# Mutating a minibinder against a metal-sensitive transcriptional regulator

The target is a metal-sensitive transcriptional regulator from the TACK group.

Target sequence: MTHHKLPEVEKRLAMIEGHIKGIRKMIADGKKYPEIVHQITAVRASLDGAMGLIIEDLVEGVSQAPHGKRKQATAELKDSLSTIL

Starting binder: MSLKDVDVSKINKDNVHEVVKALIYDVDGVSEEAADYQASRYIEDVKEGDAEAIVDVLRLAFDYGAKRGDIKLIAYLQQRFIELFEKLEEEQ

A model of the two together, with the target as the first chain:
Amino acid sequence: MTHHKLPEVEKRLAMIEGHIKGIRKMIADGKKYPEIVHQITAVRASLDGAMGLIIEDLVEGVSQAPHGKRKQATAELKDSLSTIL
Amino acid sequence: MSLKDVDVSKINKDNVHEVVKALIYDVDGVSEEAADYQASRYIEDVKEGDAEAIVDVLRLAFDYGAKRGDIKLIAYLQQRFIELFEKLEEEQ
């Protein structure tokens, strides 16, 4: 239930891995720092997108929590939000 | 009115209606009157312990920040709402 987005998170991490390999190749090819900064910024945004999917699952977990489990689901969400901040 | 025009440095009993109204206005694109009514309904339902109302407000915060690519804004708004809503439930 709280892991419905996990396959999509894995796909995004795989794409990010490939993007990072591309940045390493740009460095090896002598690309200029502004070009590298643009790509690193894009990777950072992609990581935030993957993290957003996890937050969506955590919020859904609060919505779907069985009777008496809402506080536990909320605590998991709060822990993740505190880590991000 | 838009959330950009609302001071969100603190989210408390005094401004939560204005913050939620602005989120509804920005996220759902409804009239200011509709956003005002909906915000009042969410806040009343939260005070009564309605978990669905709490989750709906958290989803508004998510949708607002995600559209802007701002994960820290999502986390900030959701954390402030959770903390406030826990206090409101305790006061009943």

All structures and binding effects described here come from computation rather than measurement.

Round 1. The mutation p.Ile71Met alters a residue in binder helix 4 that rests against the target's Asp48, Met51, Ile55 and Ile84. With it, the binder is predicted to hold the target less firmly. Methionine loses touch with target Ile55, suggesting that branched isoleucine fills this largely hydrophobic site better than a flexible chain.

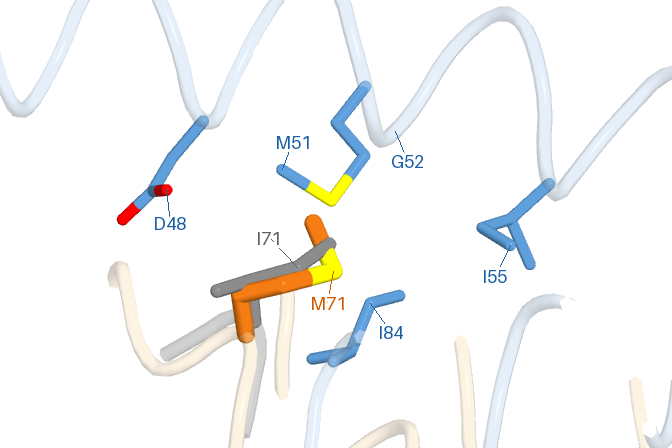
Close-up of p.Ile71Met with target Asp48, Met51, Gly52, Ile55 and Ile84, showing the old side chain in gray, the new one in orange and target residues in blue. The close-ups each come from a single predicted structure, whose polar contacts are dashed; a bond that most other predictions lack is treated as absent in the text.

Round 2. In binder helix 3, p.Val55Ala trims a side chain that meets target Val62 and Ser63. The model renders this binder stickier toward the target. Alanine retains only Ser63, but the binder's Ala51 now reaches Ser63 too, while its Ile54 and the backbone of its Gly49 engage target Arg70. The smaller residue probably lets the helix settle closer. This variant becomes the parent sequence.

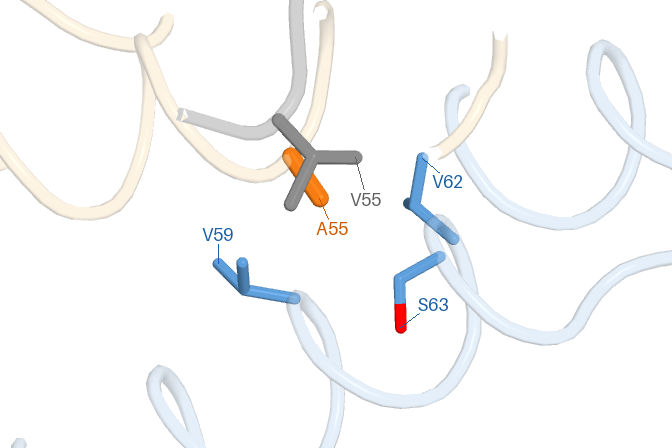
Close-up of p.Val55Ala with target Val59, Val62 and Ser63.

Round 3. The pair p.Asp70Ser + p.Gln78Ile changes a loop residue with no lasting target contact and a helix 4 residue touching target Leu81. This form is predicted to perform far worse than the parent sequence. Ser70 stays clear of the target and Ile78 adds target Leu77, but the hydrogen bond from binder Gly49 to target Arg70 disappears, along with some helix 3 packing. The binder may sit differently, though neither mutation can be blamed alone.

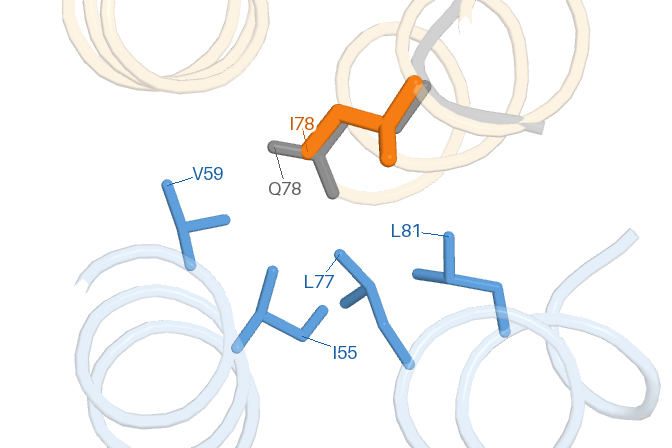
Close-up of p.Gln78Ile with target Ile55, Val59, Leu77 and Leu81.

Round 4. In helix 3, p.Ala51Asp + p.Glu52Gln replaces an alanine lying against target Ser63 and Arg70 and a glutamate that grazes Ser63. The variant's predicted grip loosens greatly. Asp51 forms a salt bridge with Arg70 and Gln52 a hydrogen bond with Ser63, yet binder Gly49 and Arg59 lose their hydrogen bonds to those same residues. The new polar contacts seem to displace existing ones.

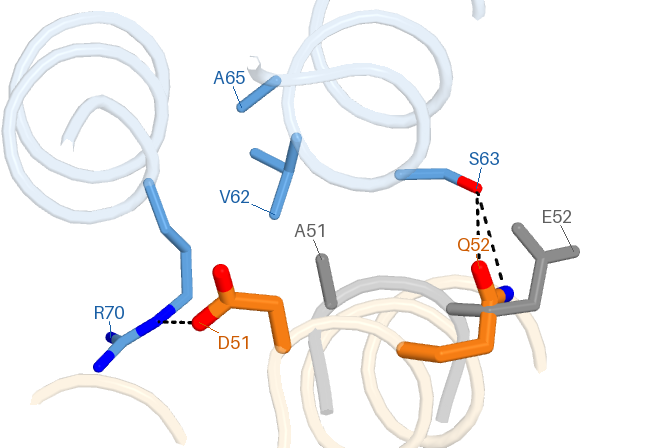
Close-up of p.Ala51Asp + p.Glu52Gln with target Val62, Ser63, Ala65 and Arg70.

Round 5. The mutation p.Arg59His replaces a helix 3 arginine that touches target Val59, pairs with Glu60 and hydrogen-bonds to Ser63. With histidine, the modelled binder holds the target less firmly. Only the Val59 contact survives, presumably because histidine is shorter and mostly uncharged.

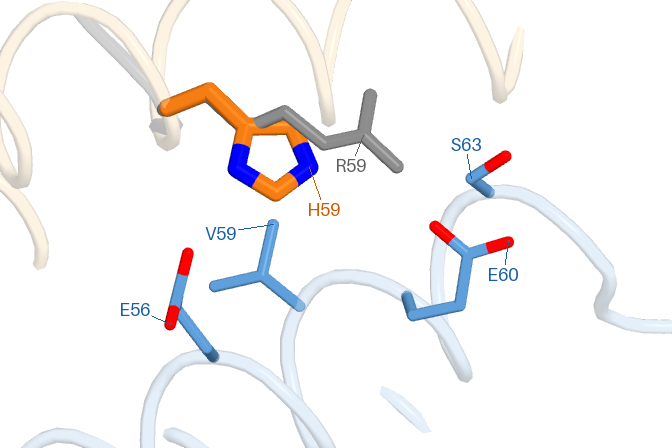
Close-up of p.Arg59His with target Glu56, Val59, Glu60 and Ser63.

Round 6. Near the end of helix 4, p.Glu89Ser replaces the salt-bridge partner of target Arg70. This leaves the binder less sticky in the prediction. Serine hardly reaches Arg70, and a new bridge from binder Glu90 to target Lys71 apparently fails to compensate.

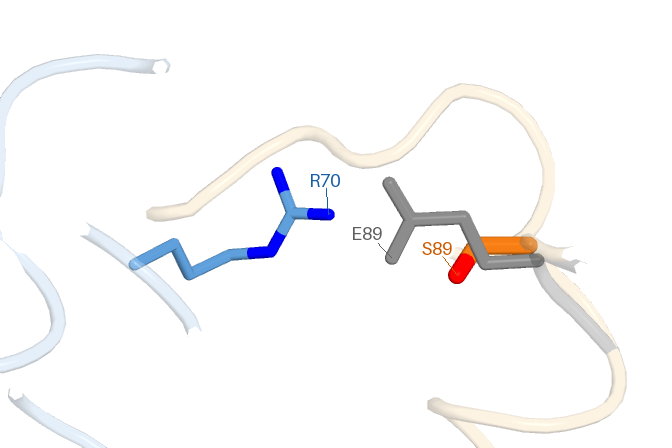
Close-up of p.Glu89Ser with target Arg70.

Round 7. The mutation p.Ala75Leu enlarges a helix 4 residue nestled among target Leu81, Ile84 and Leu85. This form is computed to perform far worse than the parent sequence. No reliable bound arrangement emerges, so its contacts are unknown. Leucine may simply be too big for the space.

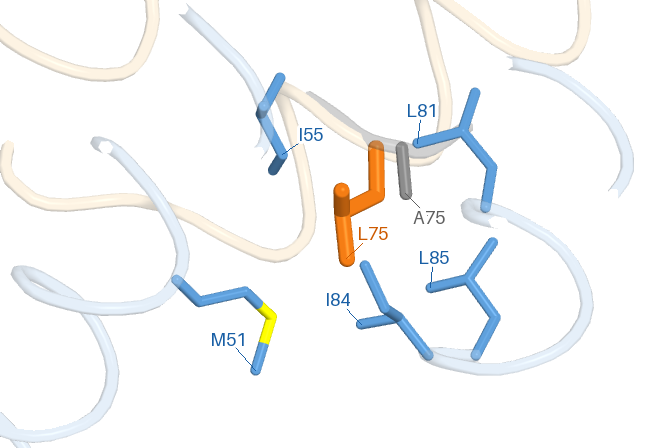
Close-up of p.Ala75Leu with target Met51, Ile55, Leu81, Ile84 and Leu85.

Round 8. At the same site, p.Ala75Ser adds a hydroxyl to the alanine facing target Leu81, Ile84 and Leu85. The predicted grip neither tightens nor loosens appreciably. Serine touches Leu81 and Ile84 and hydrogen-bonds to their backbone, while binder Lys72 picks up Leu85. Small size seems to matter more here than polarity. The parent sequence keeps alanine.

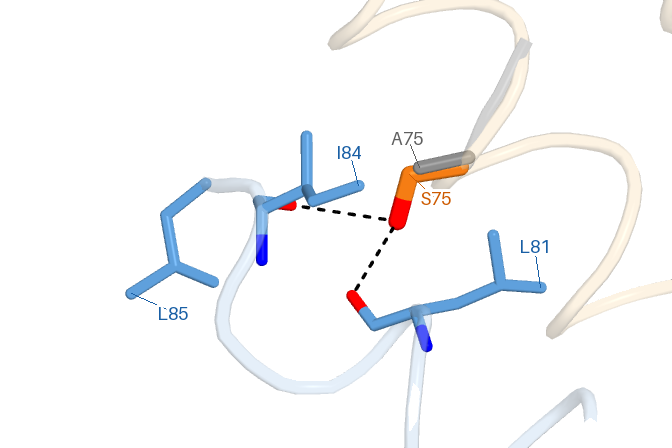
Close-up of p.Ala75Ser with target Leu81, Ile84 and Leu85.

Round 9. The pair p.Arg59Met + p.Gln78Phe replaces the arginine engaging target Val59, Glu60 and Ser63 and the glutamine beside target Leu81. With both, the binder is expected to hold the target much less firmly. Phe78 spreads across target Ile55, Val59, Leu77 and Leu81, and Met59 touches Glu56 and Val59. However, the arginine's polar contacts vanish, as does the hydrogen bond from binder Gly49. The added hydrophobic contact apparently cannot repay these losses, though the mutations' separate effects are unknown.

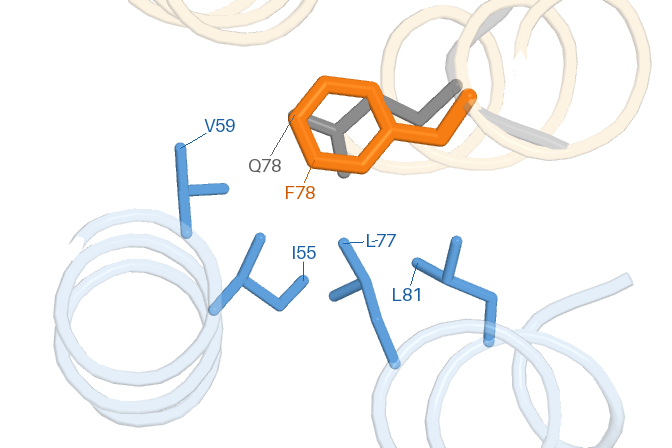
Close-up of p.Gln78Phe with target Ile55, Val59, Leu77 and Leu81.

Round 10. Now p.Ala51Asp alone replaces the alanine against target Ser63 and Arg70. It renders the modelled binder far less sticky. Aspartate again pairs with Arg70, but binder Gly49 loses its hydrogen bond and binder Arg59 lets go of target Val59 and Glu60. The new salt bridge may pull the interface out of register, and this mutation could suffice to explain round 4.

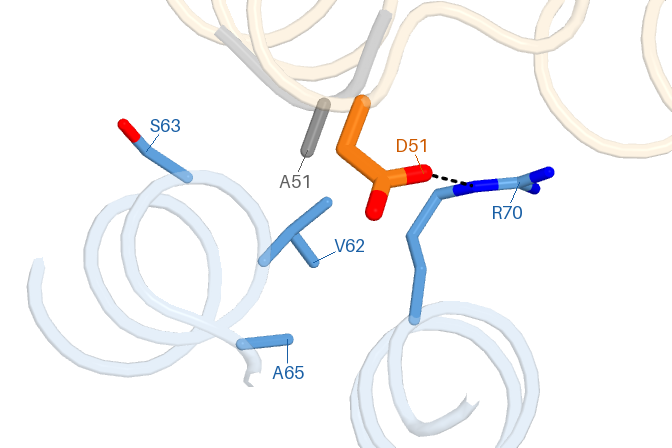
Close-up of p.Ala51Asp with target Val62, Ser63, Ala65 and Arg70.

Round 11. In helix 3, p.Leu58Val shortens a side chain resting on target Val59. The valine form is predicted to perform far worse than the parent sequence. The complex cannot be modelled with confidence, so contacts offer no explanation. Valine's shorter reach and poorer fit to helices are possible causes.

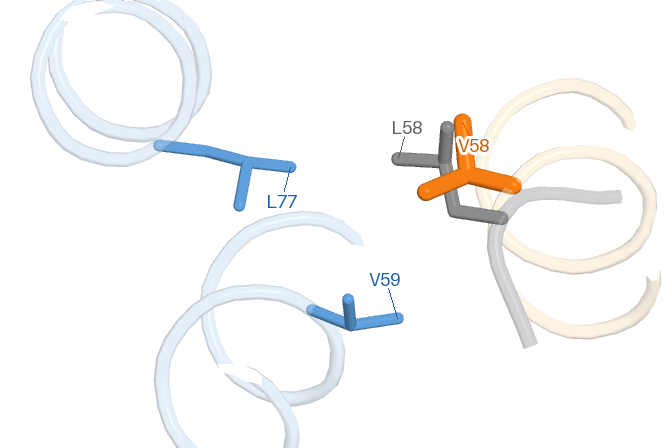
Close-up of p.Leu58Val with target Val59 and Leu77.

Round 12. The mutation p.Ala51Asn places a neutral amide where alanine meets target Ser63 and Arg70. The variant's computed grip tightens. Asparagine keeps both contacts and hydrogen-bonds to Arg70 and the backbone of target Ala65. Elsewhere, binder Glu90 pairs with target Lys71, while binder Arg59 releases Ser63. Unlike aspartate, asparagine can donate a side-chain hydrogen bond as well as accept one, which may explain their different outcomes. The mutation joins the parent sequence.

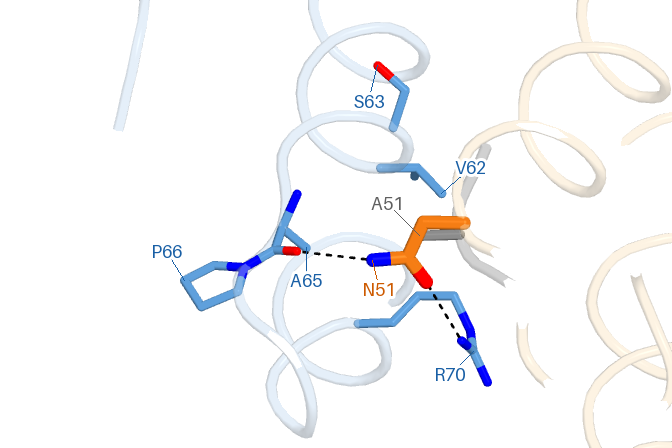
Close-up of p.Ala51Asn with target Val62, Ser63, Ala65, Pro66 and Arg70.

Round 13. The mutation p.Arg59Glu reverses the charge of the residue that touches target Val59 and pairs with Glu60. With it, the binder is predicted to hold the target less firmly. Glutamate keeps the Val59 contact but brings a negative charge close to Glu60. Every replacement tried here forfeits the salt bridge, pointing to a need for positive charge.

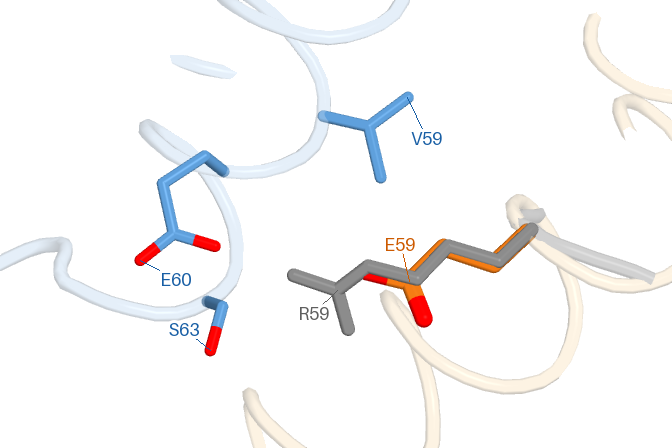
Close-up of p.Arg59Glu with target Val59, Glu60 and Ser63.

Round 14. In helix 4, p.Ile82Gln puts a polar residue in place of an isoleucine lying against target Thr74, Leu77 and Lys78. The model makes this binder much less sticky. Glutamine retains only Leu77, so the site probably needs a compact hydrophobic side chain.

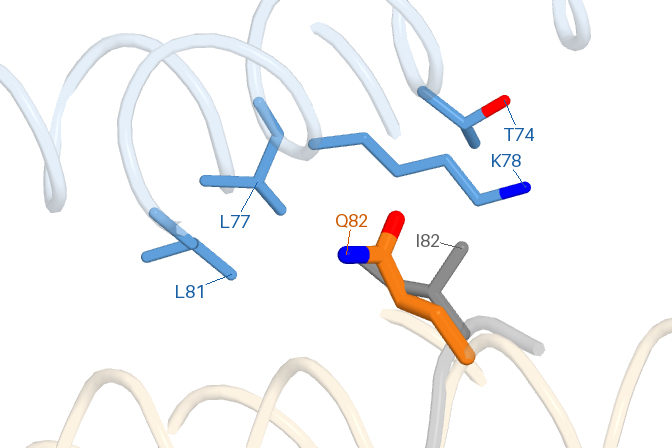
Close-up of p.Ile82Gln with target Thr74, Leu77, Lys78 and Leu81.

Round 15. Also in helix 4, p.Gln79Leu + p.Glu83Asp changes a glutamine hydrogen-bonded to target Ser82 and a glutamate with no stable target contact. This form is predicted to perform better than the parent sequence. Leu79 gives up the hydrogen bond to lie against target Lys78 and Leu81, while Asp83 forms a salt bridge with Lys78. Either or both could supply the gain, and both are carried forward.

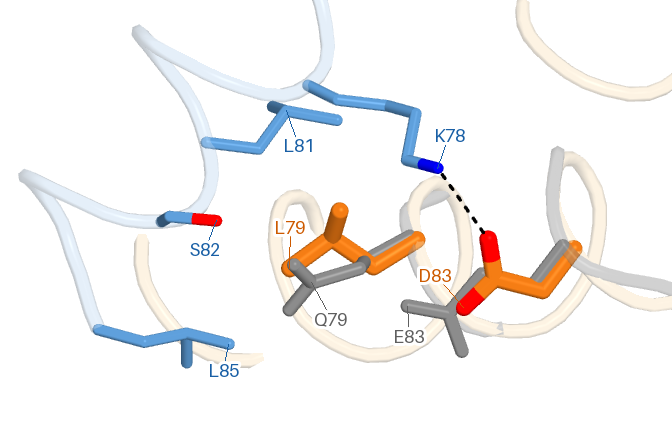
Close-up of p.Gln79Leu + p.Glu83Asp with target Lys78, Leu81, Ser82 and Leu85.

Round 16. The mutation p.Asp50Ser alters a binder loop residue that has no persistent target contact. The expected grip stays about the same. Serine merely brushes target Arg70, probably too lightly to matter, and is not retained.

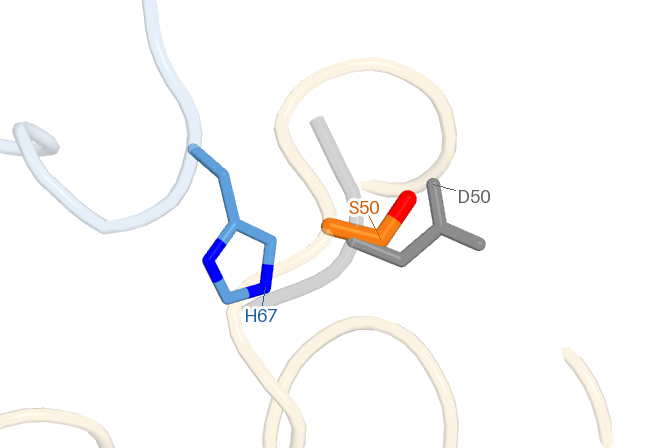
Close-up of p.Asp50Ser with target His67.

Round 17. In helix 3, p.Ala66Lys lengthens a residue that makes no regular contact with the target. With it, the modelled binder holds the target about as firmly. Lysine finds no partner either, which likely explains the tolerance. The parent sequence is unchanged.

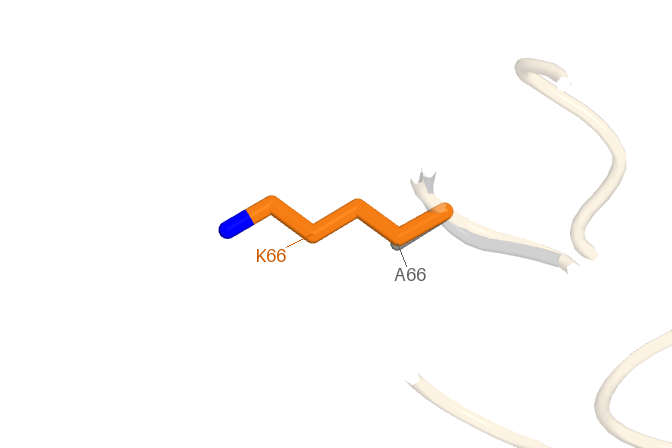
Close-up of p.Ala66Lys, with no target residue near enough to be drawn.

Round 18. In helix 4, p.Glu86Lys reverses the charge of a residue that now only skims target Thr74 and Lys78. The binder becomes less sticky in the prediction. Lysine makes no lasting contact, and the bridge from binder Glu90 to target Lys71 is lost. A positive charge is probably unwelcome beside this basic stretch of the target.

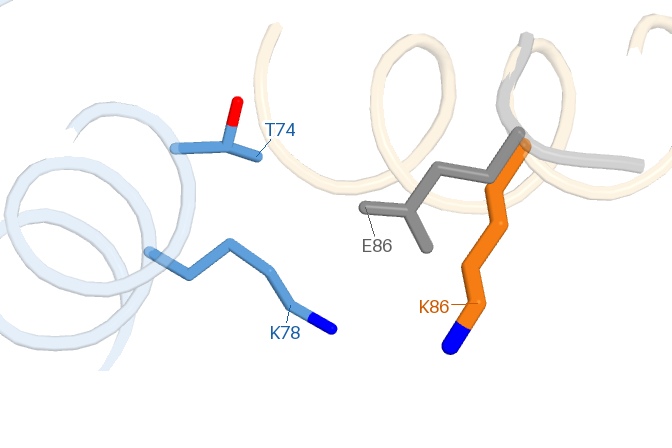
Close-up of p.Glu86Lys with target Thr74 and Lys78.

The best design overall comes from round 15 and carries p.Ala51Asn + p.Val55Ala + p.Gln79Leu + p.Glu83Asp. It is predicted to bind far better than the starting binder, through a confidently modelled interface.

Final binder: MSLKDVDVSKINKDNVHEVVKALIYDVDGVSEEAADYQASRYIEDVKEGDNEAIADVLRLAFDYGAKRGDIKLIAYLQLRFIDLFEKLEEEQ

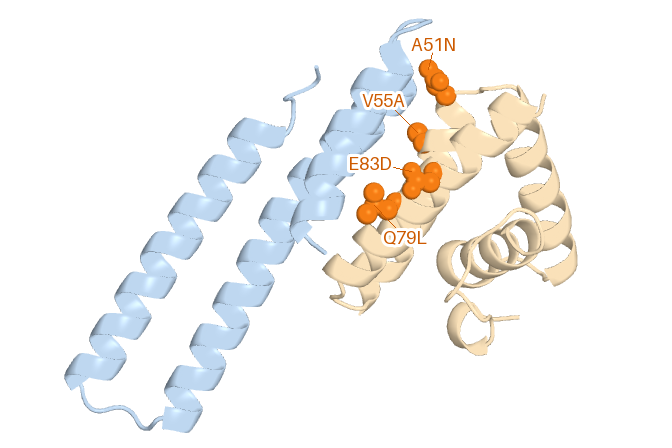
The whole final complex, with the target in pale blue, the binder in pale orange and side chains that differ from the start as orange spheres.

The predictions favor a binder whose helices 3 and 4 cover the target's hydrophobic surface, including Ile55, Val59, Leu77, Leu81 and Ile84. The binder's Leu58, Ile71 and Ile82 each outperform the replacement tried, and its Phe62, never varied, and Leu79 add further packing. Binder positions 55 and 75 are best kept small, with alanine at 55 and alanine or serine at 75.

Around this core, the models favor a neutral amide at binder position 51, for target Ala65 and Arg70, and arginine at 59, for target Glu60. Acidic residues at binder positions 83, 86, 89 and 90 complement the target's Arg70, Lys71 and Lys78, while positions 50 and 66 tolerate the changes tried. The predictions argue against bulk at 75, aspartate at 51, a polar residue at 82 and charge reversal at 59 or 86. Hydrophobic residues at 78 also fare badly, although they appear only alongside other mutations.